The target is a bacterial radical SAM protein, possibly a single domain of it, and the binder is a 72-residue miniprotein. Every structure and binding outcome described here is a computational prediction, not a measurement.

Target sequence: MTHSLHREGNLESLERDYVLFIYPARGFNYKGSAPKVRHLVELLYQAGPVNMIPTSLRRNMYSGVTNEEILESITVEGTRVYSVFNDREKLKQALILLKEADEGISIMVSGITDRVRELTAELGINPHMINLSLGIHGRTDRLAPADIRQFTTMCGHGVVSPHLVKDMLRRVKTGKVSAWDGSVLLAEPCTCGIFNPCRSAELLREKSPLYTVDRW

Starting binder sequence: SDDLDMEDRIILSARYYDGEGKNITLFKEGDKIYAEDDDGNIVEITQDEMNLLIDAAKKNLWSTMQVLGPPQ

This is the structural model for those sequences.
């Protein structure tokens, strides 16, 4: 899954960022998957993701959608669910619940390689596929600055624009919006639900005092 | 040590500005190592070439692992 694969940041920031996918495998477990995926989503609610949405909805947790709406939307075989965790122990709890449920649905985790390997080792899980990021290539002279890309790479579709990030940095710097409210606004365009508003709030608090038009 | 198990698949992914992403899948068959591109072209590579590719990818720190259930 490449949507979350190219997240950028330093080690300290990225350590609090995980994406968990409930991802039925074509040819193995599509048949009968909708009730199984629904059950796994109920278990995710117990662990407490900071963002989550099924692919049956083009929204995120902060768009006014209810838990009932999310569960009711999971009717088509092969429906996937994307979720975000900002806490290693909550992610660990999610993995315990999903492993114990044993529904046979494929689960993927994006994060810092070493941190995910530590979690899987603690749980006796042996991953059999890894997708490694080589980063972003091509016309890299046209990319936003690295400080801005720490936000924009939290959406793999590129819909969290650099202009929106710069606007939120300015509005947080001037006290017009809190770091949290700014992060919820930044998350809104990411309808696949992989944007991490908790990590974004930390980044806004850290970077907004430093923001200038000329530097950024 | 961050040893990757070559009995499984290792996918290396690059994203391109204004272009489609590119993947290379590394796998073993017998005692030989292969690299397959998105079009299905397969070339044999050496252990040193595989290590170089993996070392380059590890500099980005970030990955996606399949941790439960059957392969995609």
């Amino acid at each position: 899954m490449t949507h979350s694969l190219h997240r950028e940041g330093n080690l300290e920031s990225l350590e609090r960022d995980y994406v968990l996918f409930i991802y039925p495998a074509r040819g193995f477990n599509y048949k009968g998957s909708a009730p199984k995926v629904r059950h796994l989503v109920e278990l995710l609610y117990q662990a407490g993701p900071v963002n989550m949405i099924p692919t049956s909805l083009r929204r995120n947790m902060y768009s006014g959608v209810t838990n009932e709406e999310i569960l009711e939307s999971i009717t088509v075989e092969g429906t996937r669910v994307y979720s975000v965790f900002n806490d290693r122990e909550k992610l660990k709890q999610a993995l315990i619940l999903l492993k114990e449920a044993d529904e046979g649905i494929s689960i993927m985790v994006s994060g810092i390689t070493d941190r995910v390997r530590e979690l899987t080792a603690e749980l006796g899980i042996n991953p059999h596929m890894i997708n490694l990021s080589l980063g972003i290539h091509g016309r890299t002279d046209r990319l936003a600055p690295a400080d801005i890309r720490q936000f924009t790479t939290m959406c793999g579709h590129g819909v969290v624009s650099p202009h929106l990030v710069k606007d939120m940095l300015r509005r947080v710097k001037t006290g017009k919006v809190s770091a949290w409210d700014g992060s919820v606004l930044l998350a809104e365009p990411c309808t696949c639900g992989i944007f991490n508003p908790c990590r974004s709030a930390e980044l806004l608090r850290e970077k907004s005092p430093l923001y200038t038009v000329d530097r950024w | 040590s961050d040893d990757l198990d070559m009995e499984d698949r290792i996918i290396l992914s690059a994203r391109y500005y204004d272009g489609e992403g590119k993947n290379i899948t590394l796998f073993k068959e017998g005692d030989k190592i292969y690299a397959e591109d998105d079009d299905g072209n397969i070339v044999e590579i050496t252990q040193d070439e595989m290590n170089l590719l993996i070392d380059a990818a590890k500099k980005n720190l970030w990955s996606t692992m399949q941790v439960l259930g059957p392969p995609q």

The site centres on two target strands, I107 to I112 and H128 to S133, with their neighbouring helices and loops. The binder's first strand, R9 to Y16, follows the second of these and the loop beyond it, while its fifth strand, W62 to L68, forms backbone hydrogen bonds with both. Each design is compared with its parent, the best design up to that point, and all mutations are in the binder.

## Design 1: Y16E

Y16E leaves predicted affinity level with the parent. At the end of the first strand, tyrosine rests against target H137, whereas glutamate only grazes I136 and H137. The ring contact therefore appears dispensable, and the parent is retained.

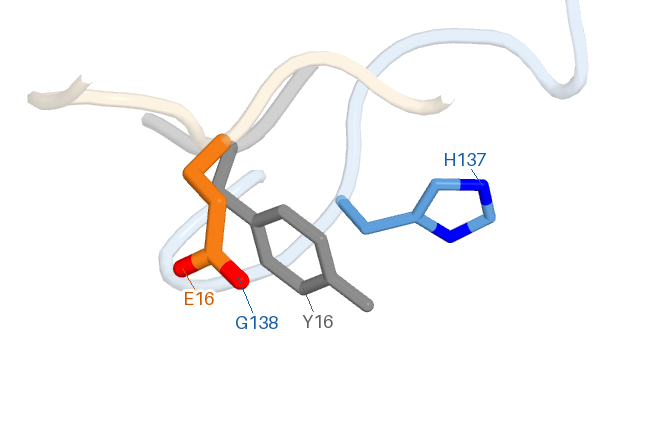
Y16E near target H137 and G138, with the old side chain in gray, the new one in orange and target residues in blue. In every panel, a dashed line is a polar contact in that particular model; a bond that most other predictions lack is treated as absent in the text.

## Design 2: L4R and T64N

Introduced into the parent, L4R and T64N produce no net change in predicted binding. Loop position 4 makes no lasting target contact in either form. In the fifth strand, asparagine preserves threonine's hydrogen bonds with target S110 and N131 but exchanges packing against M108 and S110 for contact with L5. The preserved bonds may explain the tolerance; neither mutation is kept.

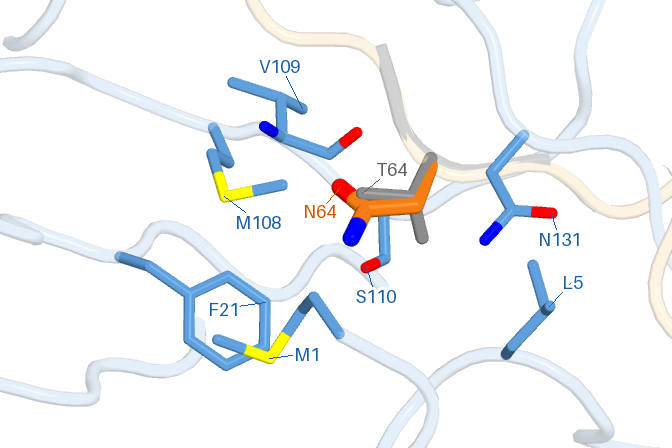
T64N among target L5, M108, S110 and N131.

## Design 3: D8S and L61R

The pair D8S and L61R is predicted to be affinity-neutral. Both lie in loops. Position 8 only skims target H128 before and after, while arginine at 61 retains the backbone bonds to target T113 and adds contact with L11. Such bonds need no particular side chain, which may explain why the parent stands.

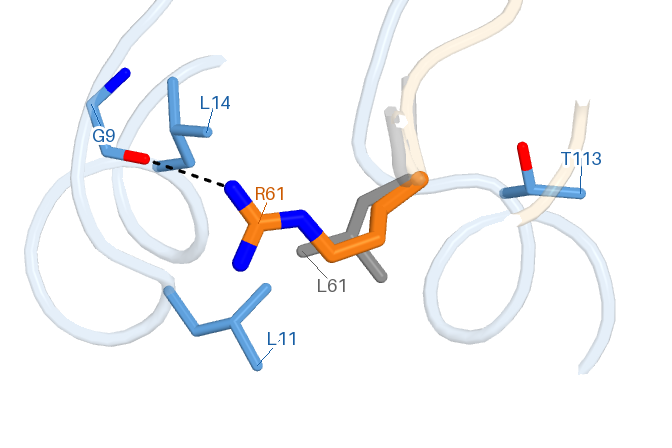
L61R beside target L11, L14 and T113.

## Design 4: Q66V

According to the prediction, the Q66V variant binds about as well as the parent. Valine, in the fifth strand, gives up glutamine's hydrogen bond to target S106, stays against M108 and M129, and adds a backbone bond with H128. Loss and gain plausibly balance, and glutamine is retained.

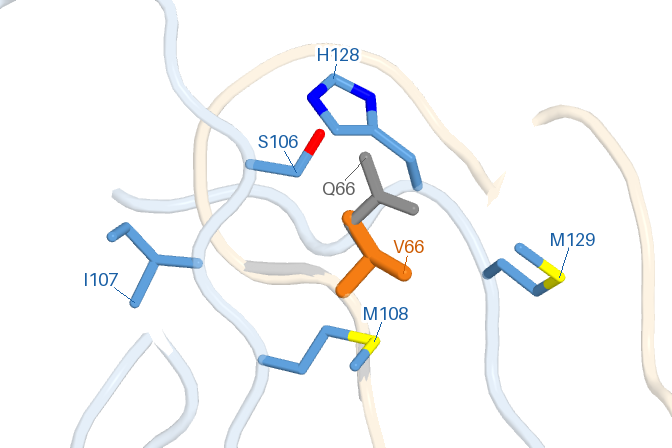
Q66V with target S106, M108, H128 and M129.

## Design 5: L68Y

Predicted affinity is flat for L68Y. At the end of the fifth strand, leucine sits among target L98, K99, I107 and I125. Tyrosine keeps I107 but turns toward D102, G104 and I105, hydrogen bonding to D102 and the G104 backbone. Polar contacts seem to compensate for hydrophobic ones without surpassing them, so leucine stays.

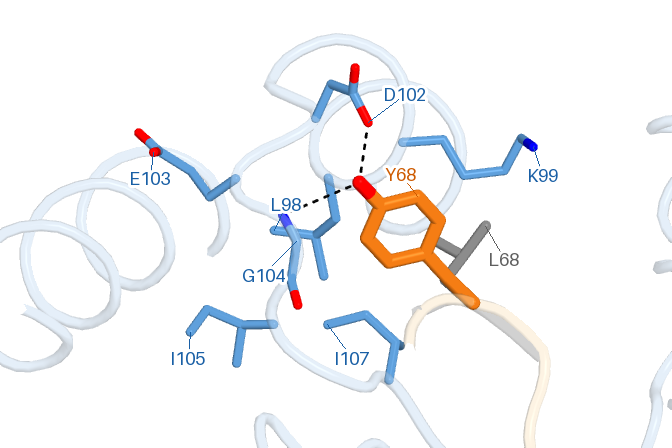
L68Y among target L98, K99, D102, G104 and I107.

## Design 6: L4Y and R9K

Together, L4Y and R9K produce no net change in computed binding. Tyrosine brings the previously unengaged loop position 4 against target T113, R117 and I130. Lysine, at the start of the first strand, keeps the backbone bond with target I130 and adds contact with M129. These extra contacts do not explain the level result, and the parent is unchanged.

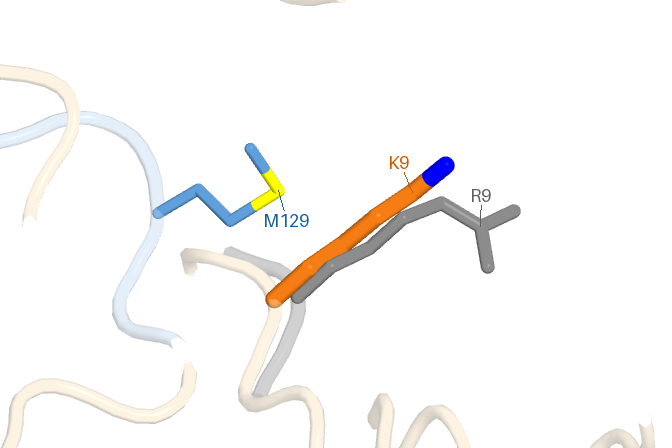
R9K next to target M129.

## Design 7: R9E and I10V

R9E with I10V is modelled as affinity-neutral. In the first strand, glutamate adds a backbone bond with target H128 and contact with M129, while the shorter valine keeps I130 but no longer reaches L132. Neither is carried forward. Position 9 seems to accept either charge, although accompanying mutations could mask an effect.

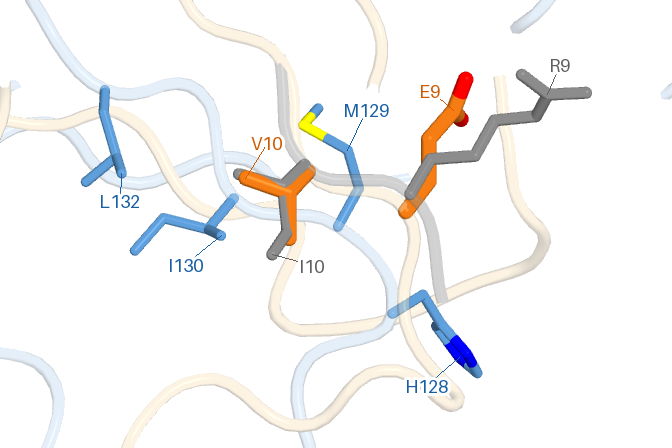
R9E and I10V along target H128, M129, I130 and L132.

## Design 8: G69W

The G69W variant is predicted to bind much as the parent does. Glycine, in the C-terminal loop, lies loosely near target G104 to S106 and H128, and tryptophan settles against H128. This limited contact may bury too little of the large ring to matter, and glycine remains.

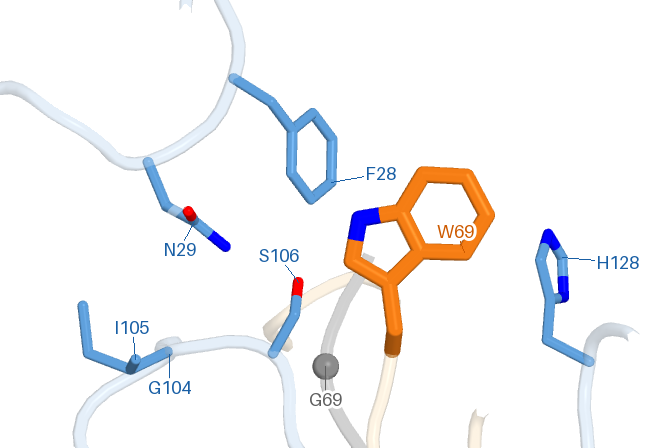
G69W near target F28, G104, S106 and H128.

## Design 9: I11Q

For I11Q, computed affinity holds steady. Both residues maintain the first strand's backbone pairing with target I130 and L132. Glutamine adds a hydrogen bond to target N131, but both this position and binder Q66 lose their packing against target M129. The exchange appears even and is not adopted.

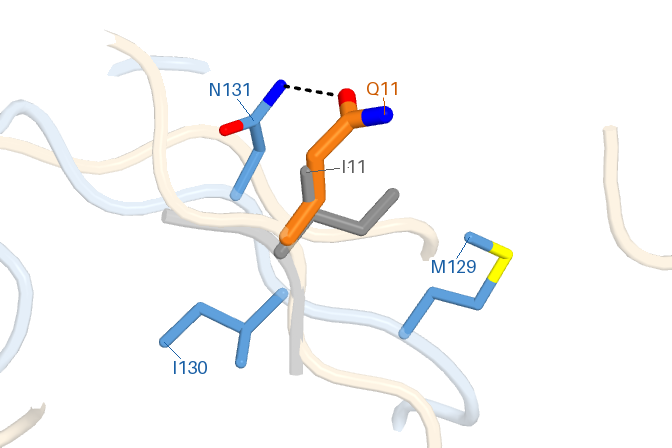
I11Q opposite target M129, I130 and N131.

## Design 10: Q72F

Introduced into the parent, Q72F produces a gain in predicted binding. The terminal glutamine only brushes target A25 and S106, whereas phenylalanine lies against both and reaches Y23. A nonpolar ring probably suits the aromatic and methyl groups there better than an amide that is readily solvated. This design becomes the parent.

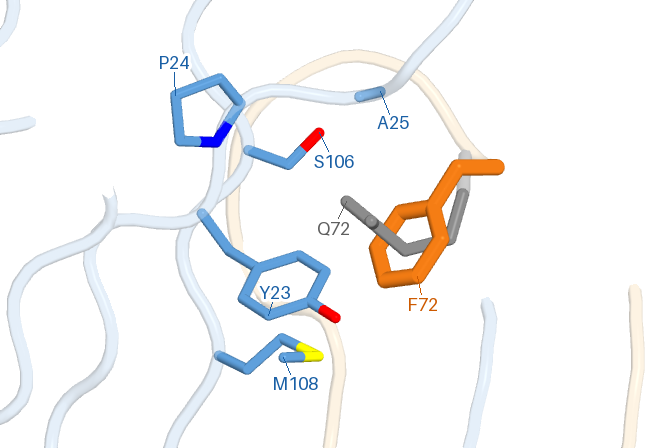
Q72F with target Y23, A25 and S106.

## Design 11: L12M and F72L

L12M with F72L is predicted to be affinity-reducing. Methionine in the first strand still meets target L132 and L134, and the terminal leucine keeps Y23, A25 and S106 while adding M108, so the contacts offer no clear explanation. Loss of the aromatic ring or methionine's greater flexibility could be responsible, but neither is tested alone. The parent is retained.

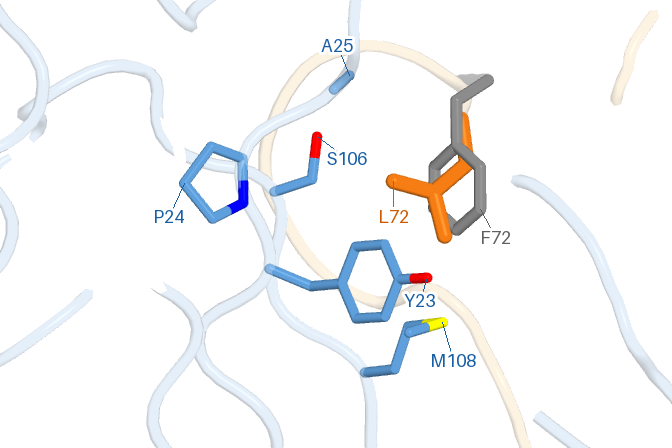
F72L with target Y23, A25, S106 and M108.

## Design 12: E7V and S13T

According to the prediction, the variant carrying E7V and S13T binds better than the parent. Glutamate at loop position 7 has no stable partner, whereas valine lies along target P127 to I130. In the first strand, threonine keeps serine's hydrogen bond to target N131 and, with its extra methyl group, gains contact with L5. Binder M6 also comes against target R117. Either mutation could help by burying nonpolar surface, and both pass into the new parent.

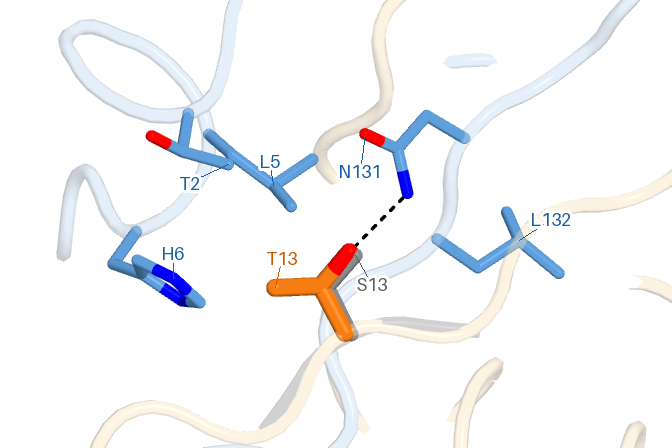
S13T beside target L5, N131 and L132.

## Design 13: L12K

Predicted affinity falls sharply with L12K. Leucine in the middle of the first strand nestles against target L132 and L134, but lysine holds no consistent contact. The binder changes position, with M6 losing target R117 and V7 losing target P127 and M129. The likely cause is the cost of placing a charge against two leucines, and the mutation is dropped.

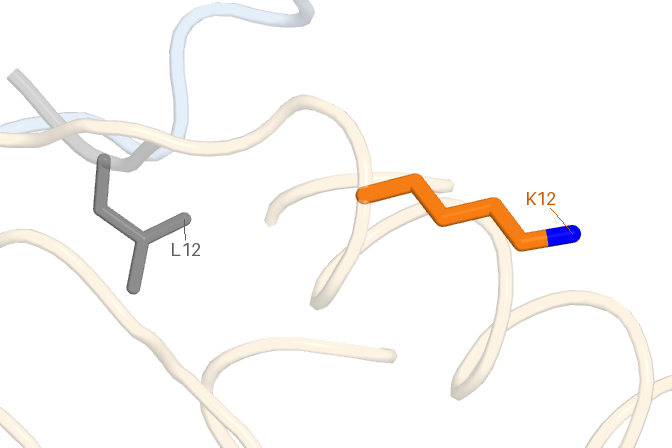
L12K, with the old binder superimposed on the new pose and no target residue near enough to draw.

## Design 14: M6R

Placed in the parent, M6R produces no net change in modelled binding. Methionine in the N-terminal loop leans on target R117, and arginine instead brings a like charge close to it. Loop flexibility or surrounding water may soften the repulsion. Methionine is kept.

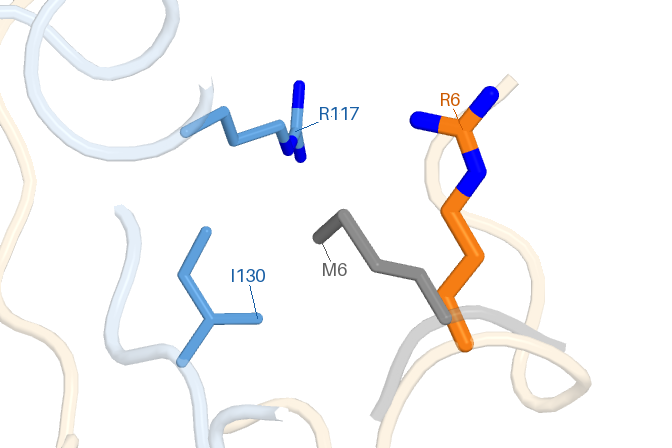
M6R near target R117 and I130.

## Design 15: D3Y

D3Y is predicted to be affinity-enhancing. Aspartate in the N-terminal loop has no persistent target partner, while tyrosine spans T113 and R117 on a target helix and I130 and L132 on the nearby strand. Its broad ring probably covers nonpolar surface that a short carboxylate cannot. Tyrosine at position 4 reaches much of this patch in design 6 without a gain, so exact placement or sequence background may matter. D3Y joins the parent.

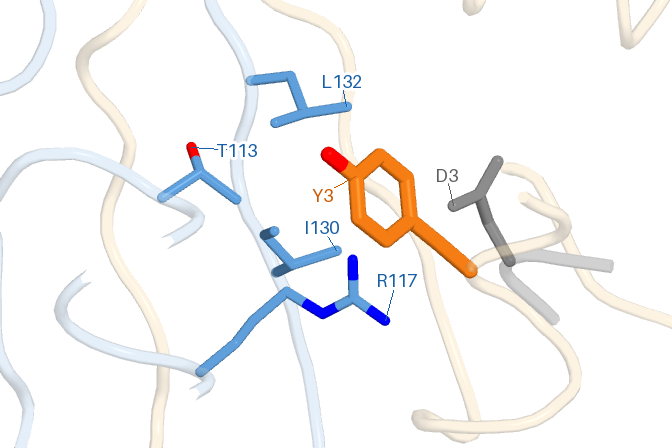
D3Y with target T113, R117, I130 and L132.

## Design 16: L12K in the Y3 background

The L12K variant is predicted to bind far worse than this parent too. Contact with target L132 and L134 again disappears and the binder is displaced, drawing its Y3 and M6 away from target R117. Binder W62 gains hydrogen bonds, but apparently neither these nor Y3 can replace the hydrophobic contact. Leucine stays.

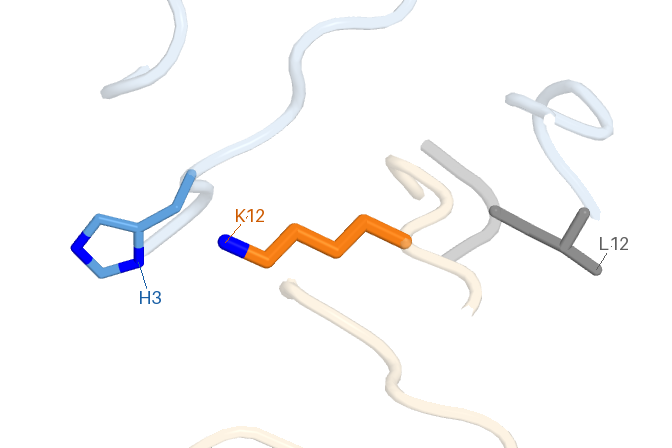
L12K near target H3, with the old binder superimposed on the new pose.

## Design 17: G21I and M50Y

Predicted affinity rises with G21I and M50Y. Position 21 in the second strand and position 50 in the helix lack sustained target contacts both before and after. Elsewhere, binder Y17 exchanges target L143 for G138, which hardly explains the gain. An indirect effect on the binder's fold is possible, but neither mutation can be credited alone. Both are kept.

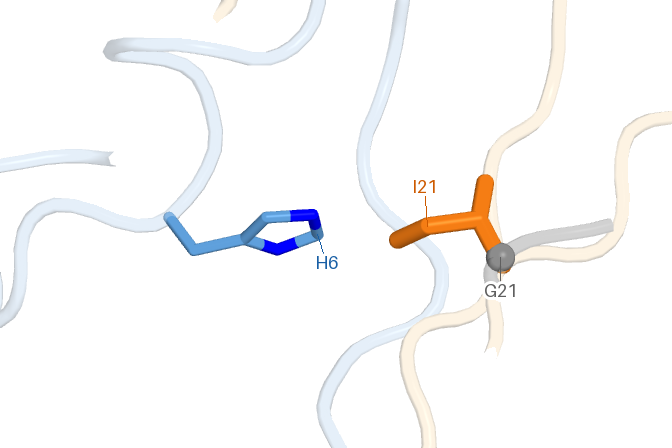
G21I with target H6.

## The final design and the preferences of the site

Design 17 is the best overall and ranks far above the start in predicted binding. It carries D3Y, E7V, S13T, G21I, M50Y and Q72F.

Final binder sequence: SDYLDMVDRIILTARYYDGEIKNITLFKEGDKIYAEDDDGNIVEITQDEYNLLIDAAKKNLWSTMQVLGPPF

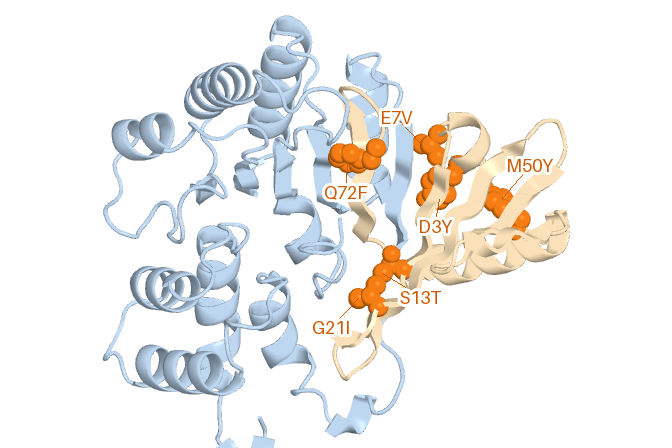
The final complex, with the target in pale blue, the binder in pale orange and side chains that differ from the start as orange spheres.

The predictions favor a binder that pairs two strands with the target's backbone and supports them with hydrophobic side chains. In the first strand, the clearest preference is for leucine at 12, against target L132 and L134. In the fifth, binder W62 reaches target L5, R7 and L14, M65 meets target V116 and I130, and V67 meets target I107 and V109. These positions are never varied, so their importance is inferred from structure alone.

Around this core, the predictions favor aromatic rings near both termini: tyrosine at 3, across target T113, I130 and L132, and phenylalanine at 72, against target Y23 and A25. A small hydrophobe at 7 and threonine at 13 are favored as a pair, as are I21 and Y50 outside the contact surface. Binder positions 6, 16, 66, 68 and 69 tolerate the substitutions tried without predicted benefit, and an extra contact or hydrogen bond is often not enough. The predictions argue against combining methionine at 12 with leucine at 72 and, most strongly, against placing a charged lysine at 12, where the target presents its two leucines.